# Swapping residues in a minibinder against signal peptidase complex subunit 3

The target is signal peptidase complex subunit 3 from Mesangiospermae.

Target sequence: MTSISDNLNSPSPTANVHVLNINWFQKQRNGNDEVSLTLNISADLQSMFTWNTKQVFVFLAAEYETPENALNQVSLWDGIIPSKEHASFWIQTTNKYRFIDQGSNLVGKDFNLTLHWHVMPKTGKMFADKIVIPGYRLPNDYR

Starting binder sequence: QNPNVNNIKLLDRFIDAYFDAMAPDDPSPEERRRYRREKRQLLREAEARVRETRNPSEAVEFVRRRVEAFFQ

Modelled complex:
Amino acid sequence: MTSISDNLNSPSPTANVHVLNINWFQKQRNGNDEVSLTLNISADLQSMFTWNTKQVFVFLAAEYETPENALNQVSLWDGIIPSKEHASFWIQTTNKYRFIDQGSNLVGKDFNLTLHWHVMPKTGKMFADKIVIPGYRLPNDYR
Amino acid sequence: QNPNVNNIKLLDRFIDAYFDAMAPDDPSPEERRRYRREKRQLLREAEARVRETRNPSEAVEFVRRRVEAFFQ
């Protein structure tokens, strides 16, 4: 490929998420496990912005397996990036959406934090991509 | 509390964002009303899919196809 393309010289997207604190971790009265996290979410999605990009919709999900389901996906946070200027970001937040399992499956649970994004173009079709960040684990006891 | 509530909230925001991306600039009041009706119906349908399949990613793909068809 020898064309002068912005994509040939653009850095690949990056994302990182740190769990800064487990604020609490409890079994709710209905038996569902729930956890509150303080998160540091950083990403560089600047390469997703071309002349044809209107905005990028971003969400962060916790993704894990249980005996009942091969994939459990629980949204924790989302945002809209309106321009390239806003596409390199760092935020600290408590999970915006409840991190709750439909059963009692979070004690000691290994999970991924996956940043999903959808590039919404000015013309043509939207496309989606993601970065899967593995290696997270919830505590072995409620707190 | 319904554990699917978070995925429904995500879908609502995704639907709003995608309509905003696809709609013409400065829509008329009648157009805004038509979009609002379609967004509500689409959210109800997407919600039903999440409750049946427990697969929010499938519901997001369903929404994508429907919004693209609505603006064709």

Every structure and outcome here comes from computation rather than measurement.

## Trial 1: N4->M and A17->S

Problem: The starting binder is the baseline until a variant outperforms it in silico. What happens when its first helix takes N4->M and A17->S?

Solution: Predicted binding is essentially unchanged. Binder position 4 makes no lasting contact as either residue. S17 keeps alanine's backbone hydrogen bond to target Q55 and its contact with I80, but loses F57 and M120. New polar contacts from binder N7 and R54 may offset that loss. Neither swap is kept.

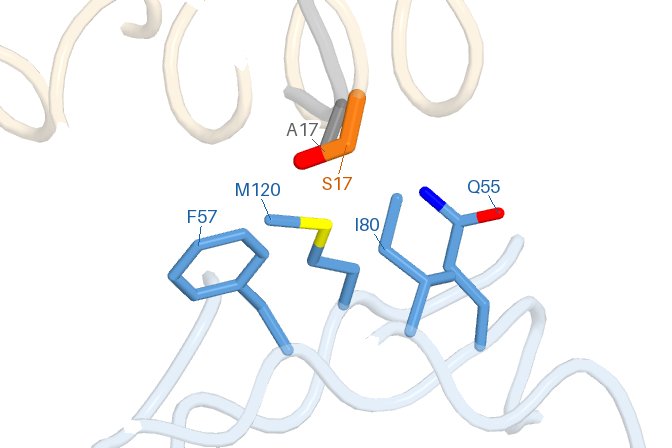
A17->S, with the old side chain gray, the new one orange, and target Q55, F57, I80 and M120 blue. Throughout, dashed lines are the polar contacts of just the one model drawn; the discussion ignores those that don't recur across predictions.

## Trial 2: N6->M and P56->Q

Problem: How does the binder fare with N6->M in helix 1 and P56->Q in helix 3?

Solution: The pair is predicted to be harmless, and the baseline stays. M6 gives up asparagine's contacts with target S75, Y97 and R98. Binder Q56 hydrogen-bonds to target Q73 and S75, where proline only rests against Q73, so gains and losses may cancel.

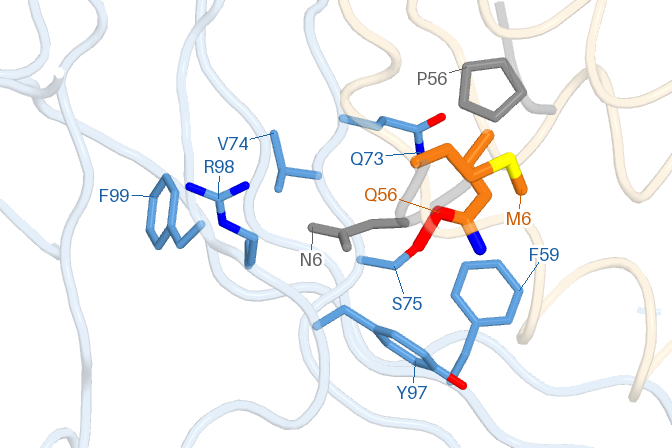
N6->M and P56->Q with target Q73, S75, Y97 and R98.

## Trial 3: A21->L

Problem: A21->L enlarges a nonpolar side chain in helix 1. What follows?

Solution: Predicted binding is reduced. Leucine lies against target K54 and M120, but alanine's backbone hydrogen bond to K54 disappears. The extra bulk probably keeps this part of the helix from sitting as close.

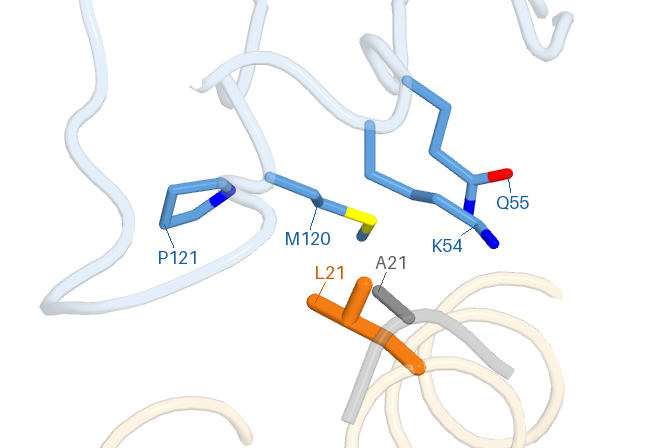
A21->L with target K54, Q55, M120 and P121.

## Trial 4: E68->R

Problem: What does reversing a charge in helix 3 with E68->R do?

Solution: The modelled interaction gets weaker. Glutamate only grazes target K125 and M126, whereas arginine lies against K125. Bringing positive charges together is a plausible cause.

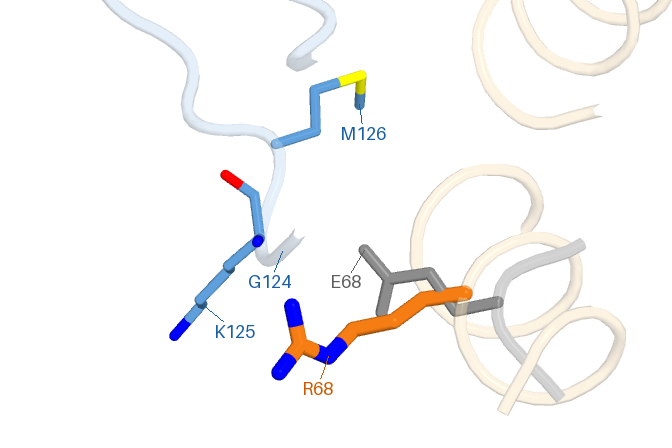
E68->R with target G124, K125 and M126.

## Trial 5: Q1->D and A17->Y

Problem: What is the effect of Q1->D at the binder's N-terminus together with A17->Y in helix 1?

Solution: This variant underperforms in silico. Binder position 1 stays at the fringe of the interface. Y17 still meets target F57, I80 and M120 but loses the backbone hydrogen bond to Q55. The ring may be too large here, though the trial does not isolate it.

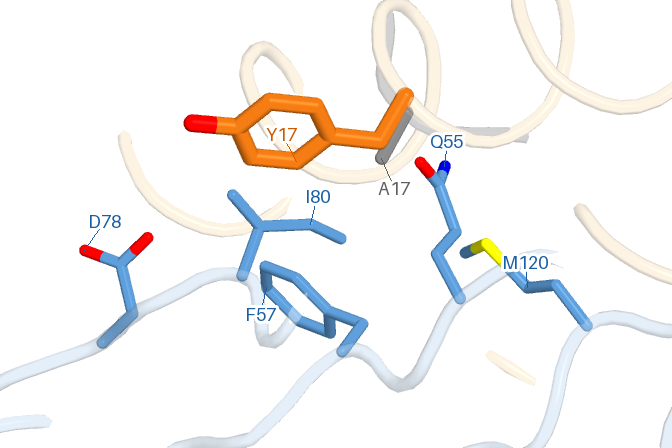
A17->Y with target Q55, F57, I80 and M120.

## Trial 6: R13->Y and A17->W

Problem: R13->Y and A17->W put aromatic rings on successive turns of helix 1. How do they fare?

Solution: Together they are predicted to weaken binding. Y13 reaches target I80 but cannot form arginine's salt bridge with target D78. W17 extends to target M126, while binder F14 loses touch with target M120. The rings may be crowding out existing packing.

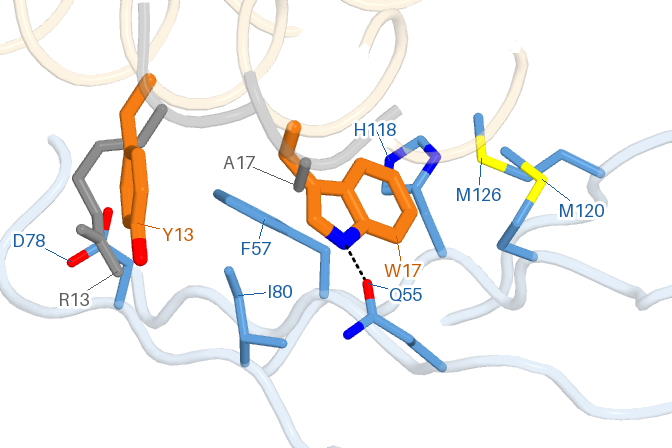
R13->Y and A17->W with target F57, D78, I80, M120 and M126.

## Trial 7: N6->L and L10->E

Problem: N6->L makes one helix 1 position nonpolar, and L10->E makes another acidic. What results?

Solution: Predicted binding is greatly reduced. L6 loses asparagine's hydrogen bonds and only brushes target S75. E10 hydrogen-bonds to that serine, but gives up leucine's packing against target F57 and F59 and sits near the acidic target D78. Lost hydrophobic contact and charge repulsion probably both contribute.

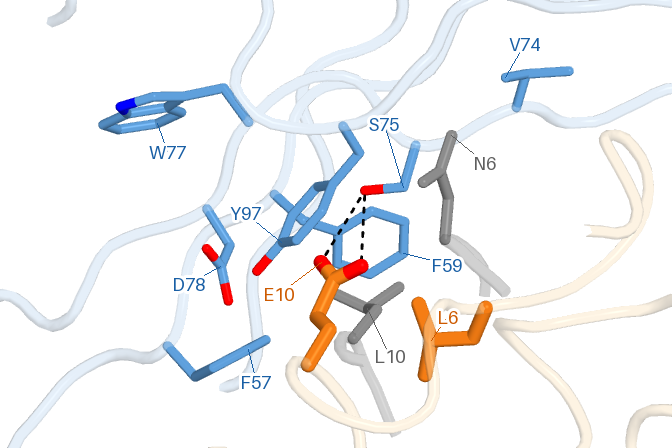
N6->L and L10->E with target F57, F59, S75, D78 and Y97.

## Trial 8: N55->L

Problem: How does N55->L, in the loop before helix 3, affect the design?

Solution: Predicted binding is improved. Asparagine has no consistent partner, whereas leucine settles against target L71. Pairing these nonpolar side chains plausibly extends the interface and shelters both from water. N55->L joins the baseline.

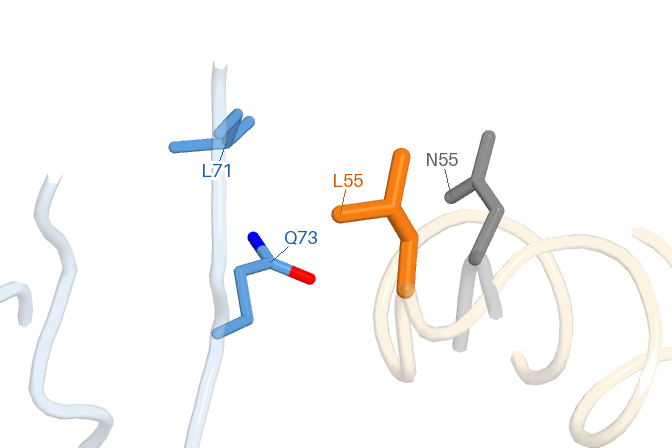
N55->L with target L71 and Q73.

## Trial 9: E68->D

Problem: E68->D shortens an acidic side chain in helix 3. Does it matter?

Solution: Predicted binding is about the same, and the swap is not adopted. In the current baseline, glutamate touches target K125 and hydrogen-bonds to the backbone of target M126. Aspartate scarcely reaches either. Alongside trial 4, this suggests that avoiding positive charge matters more here than those contacts do.

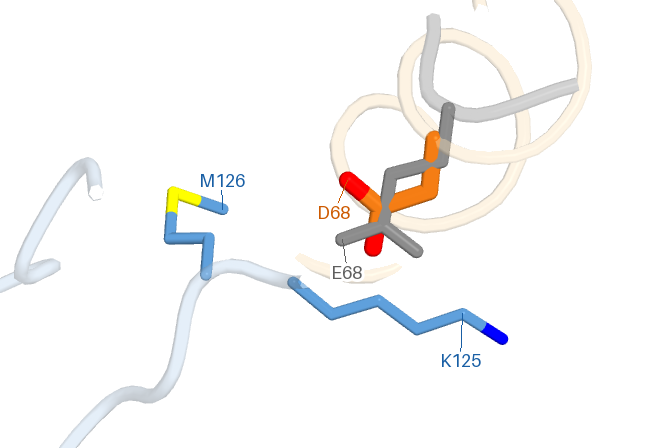
E68->D with target K125 and M126.

## Trial 10: P56->V, S57->T and E68->D

Problem: What happens when helix 3 takes P56->V, S57->T and E68->D together?

Solution: The modelled interaction gets stronger. V56 reaches target F59 and makes a backbone hydrogen bond to target Q73. T57 keeps serine's hydrogen bonds to Q73 and adds packing against it and target H116. Nearby, binder R54 gains backbone pairing with Q73 and a salt bridge with target D101.

Because E68->D alone changes little, the gain probably comes from the branched residues at 56 and 57, whose shares cannot be separated. All three swaps enter the baseline.

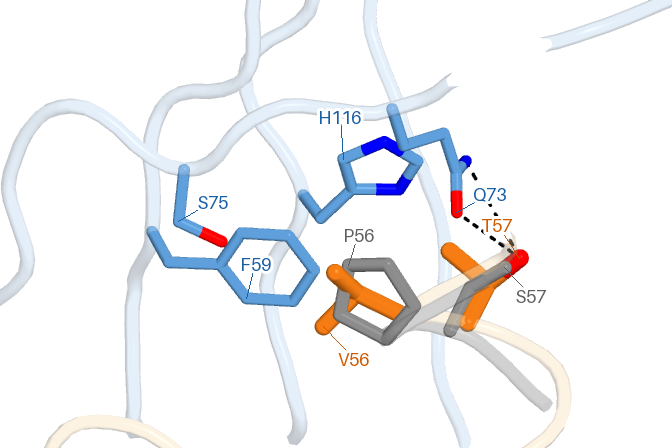
P56->V and S57->T with target F59, Q73, S75 and H116.

## Trial 11: N6->A and I8->V

Problem: N6->A and I8->V trim side chains in helix 1. What is the result?

Solution: The pair is predicted to strengthen binding. A6 rests against target Y97, whereas the baseline's asparagine touches target R98. Binder position 8 has no stable contact either way. Binder N7 gains a hydrogen bond to the backbone of target Q73, and binder L10 and A17 pick up target S75 and F57, respectively. A smaller residue 6 may let the helix seat more closely, although V8 could contribute indirectly. Both swaps are carried forward.

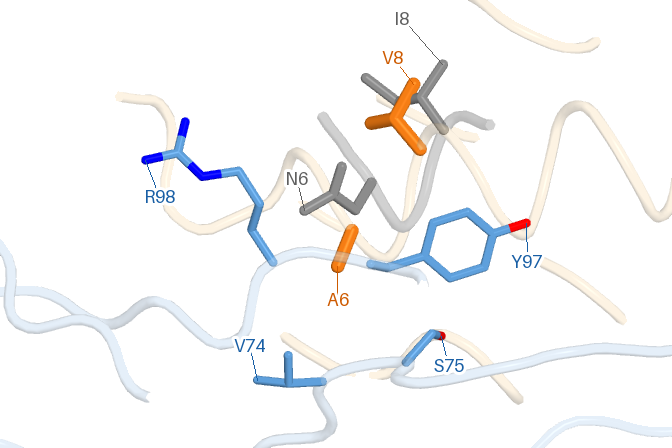
N6->A and I8->V with target V74, S75, Y97 and R98.

## Trial 12: R13->V, Y18->V and V60->N

Problem: How do R13->V and Y18->V in helix 1, plus V60->N in helix 3, compare with the baseline?

Solution: Predicted binding is roughly unchanged, so the baseline stands. V13 keeps target F57 but loses the salt bridge with target D78. V18 still meets target M120 and M126, and N60 adds a hydrogen bond to target H118. The salt bridge appears dispensable, or else the new contacts compensate for it.

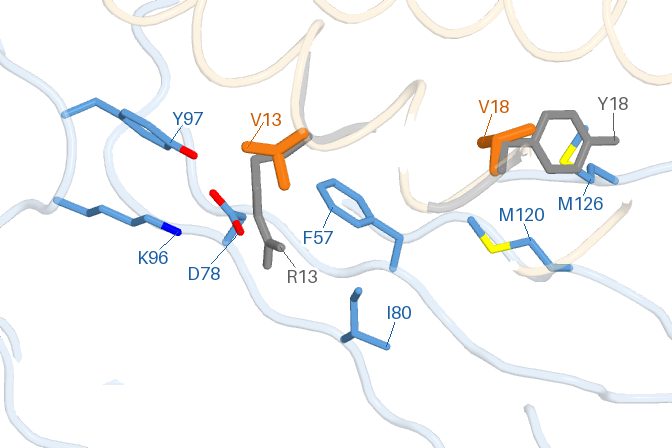
R13->V and Y18->V with target F57, D78, M120 and M126.

## Trial 13: P3->S and N7->T

Problem: What comes of P3->S in the N-terminal loop and N7->T in helix 1?

Solution: The combination is predicted to be harmful. Binder position 3 only skims the target before and after. Binder N7 hydrogen-bonds to the backbone of target Q73 and S75 and to the S75 side chain, and threonine keeps none of this. Its shorter reach is a likely cause, though removing proline may also matter.

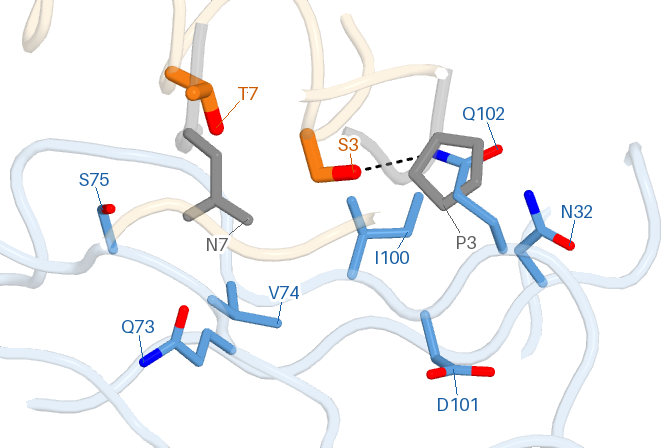
P3->S and N7->T with target Q73, S75, I100 and Q102.

## Trial 14: A6->I, R13->M and R54->Q

Problem: A6->I and R13->M alter helix 1, and R54->Q alters the loop before helix 3. How does the design respond?

Solution: The modelled interaction gets much weaker. I6 loses target Y97, and M13 loses the salt bridge with target D78. Q54 gives up arginine's salt bridge with target D101 and its backbone pairing with target Q73. Since trial 12 tolerates losing R13, suspicion leans toward the other swaps or the accumulated losses.

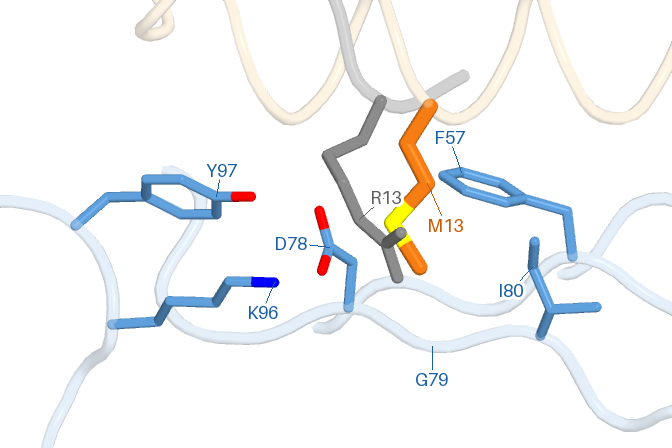
R13->M with target F57, D78, I80 and K96.

## Trial 15: L10->K, R13->L and F14->Y

Problem: What do L10->K, R13->L and F14->Y do in the middle of helix 1?

Solution: They are predicted to weaken binding sharply. K10 retains only target Y97, leaving F57, F59, S75 and D78. L13 shifts from target F57 toward G79 and I80, and Y14 loses target H118. A charge at binder position 10 again seems poorly suited to the aromatic surface, though all three swaps may contribute.

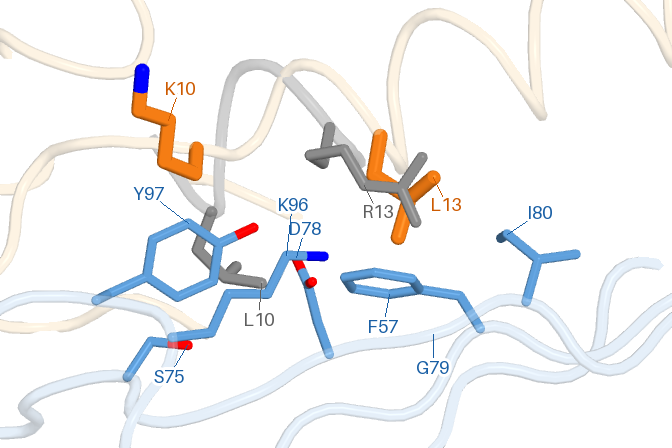
L10->K and R13->L with target F57, D78, G79, I80 and Y97.

## Trial 16: N7->Y and D20->Q

Problem: Does predicted binding change when helix 1 takes N7->Y and D20->Q?

Solution: It is reduced. Y7 lies against target V74 and S75 and still hydrogen-bonds to the Q73 backbone, but asparagine's bonds to S75 are gone. Binder Q20 gains a backbone hydrogen bond to target K54. Together with trial 13, this suggests that the bonds to S75 are valuable, though neither trial isolates them.

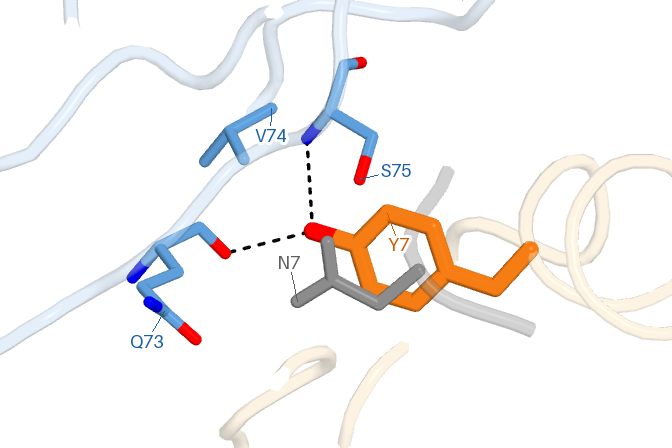
N7->Y with target Q73, V74 and S75.

## Trial 17: L10->F

Problem: L10->F exchanges an aliphatic side chain in helix 1 for an aromatic one. How does it compare?

Solution: Phenylalanine underperforms leucine in silico. Both touch target F57, F59, S75, D78 and Y97, so their partners do not explain the difference. Binder R13 does lose target F57, hinting that the larger ring displaces a neighbour.

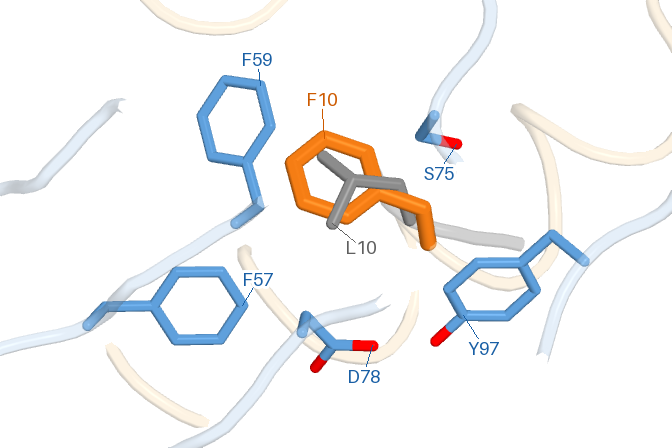
L10->F with target F57, F59, S75, D78 and Y97.

## Trial 18: L10->Y and L55->V

Problem: What about L10->Y in helix 1, paired with L55->V in the loop before helix 3?

Solution: Predicted binding is markedly reduced. Y10 keeps leucine's partners, but binder A6 loses target Y97 and binder N7 loses its hydrogen bond to the side chain of target S75. V55 holds target L71 but no longer reaches Q73. Extra bulk at 10 and shorter reach at 55 may add up.

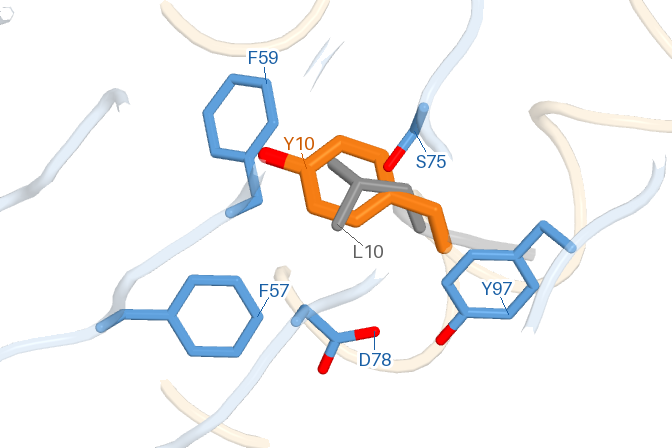
L10->Y with target F57, F59, S75, D78 and Y97.

## Trial 19: F14->M and A17->L

Problem: F14->M and A17->L reshape nonpolar side chains in helix 1. What is the outcome?

Solution: The pair is predicted to be very harmful. M14 keeps only target F57, whereas phenylalanine also spans H118, M120 and M126. L17 loses the backbone hydrogen bond to target Q55, as Y17 does in trial 5. Both the missing ring and the added bulk at 17 are plausible causes.

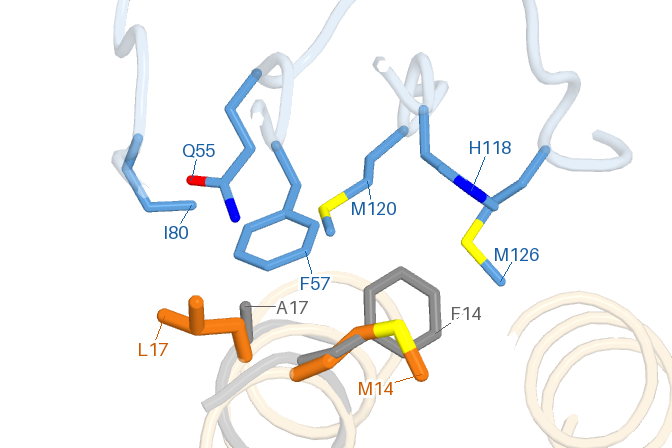
F14->M and A17->L with target Q55, F57, H118, M120 and M126.

## The resulting design

The best design carries N6->A, I8->V, N55->L, P56->V, S57->T and E68->D. It far outperforms the starting binder in silico, and its interface is predicted with confidence.

Final binder sequence: QNPNVANVKLLDRFIDAYFDAMAPDDPSPEERRRYRREKRQLLREAEARVRETRLVTEAVEFVRRRVDAFFQ

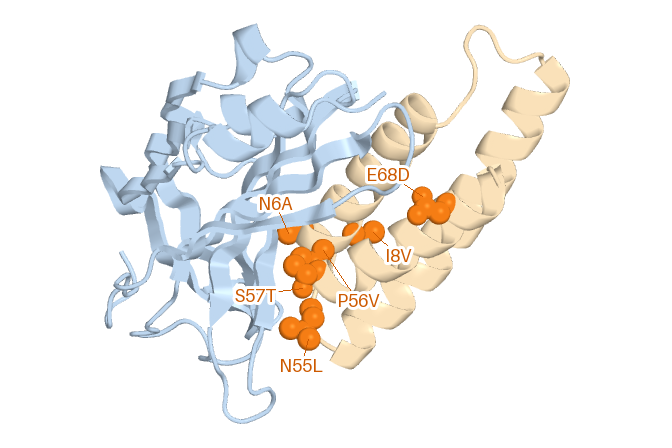
The final complex, with the target pale blue, the binder pale orange, and side chains that differ from the start as orange spheres.

## What this target wants from a binder

The predictions favor a closely fitted, largely nonpolar face on helix 1. Binder L10 covers target F57, F59 and Y97, while binder F14 spans target F57, H118, M120 and M126. Alanine is favored at binder positions 6, 17 and 21, although variants containing M6 or S17 are tolerated. Asparagine at 7 supplies hydrogen bonds to the target strand carrying Q73 and S75.

Around the start of helix 3, the models favor binder R54 for its salt bridge with target D101 and backbone pairing with target Q73. They also favor binder L55 against target L71, and the branched V56 and T57 against target F59, Q73 and H116. Binder positions 13, 18 and 60 appear more adaptable, judging from one combined trial.

The clearest things to avoid, each predicted to be harmful alone, are phenylalanine at binder position 10, leucine at 21 and arginine at 68. Combined swaps also argue against charge at 10, bulk at 17, and replacing binder N7, F14 or R54. Overall, the predictions favor adding nonpolar contact around binder positions 55 to 57 while keeping the small residues on helix 1 small.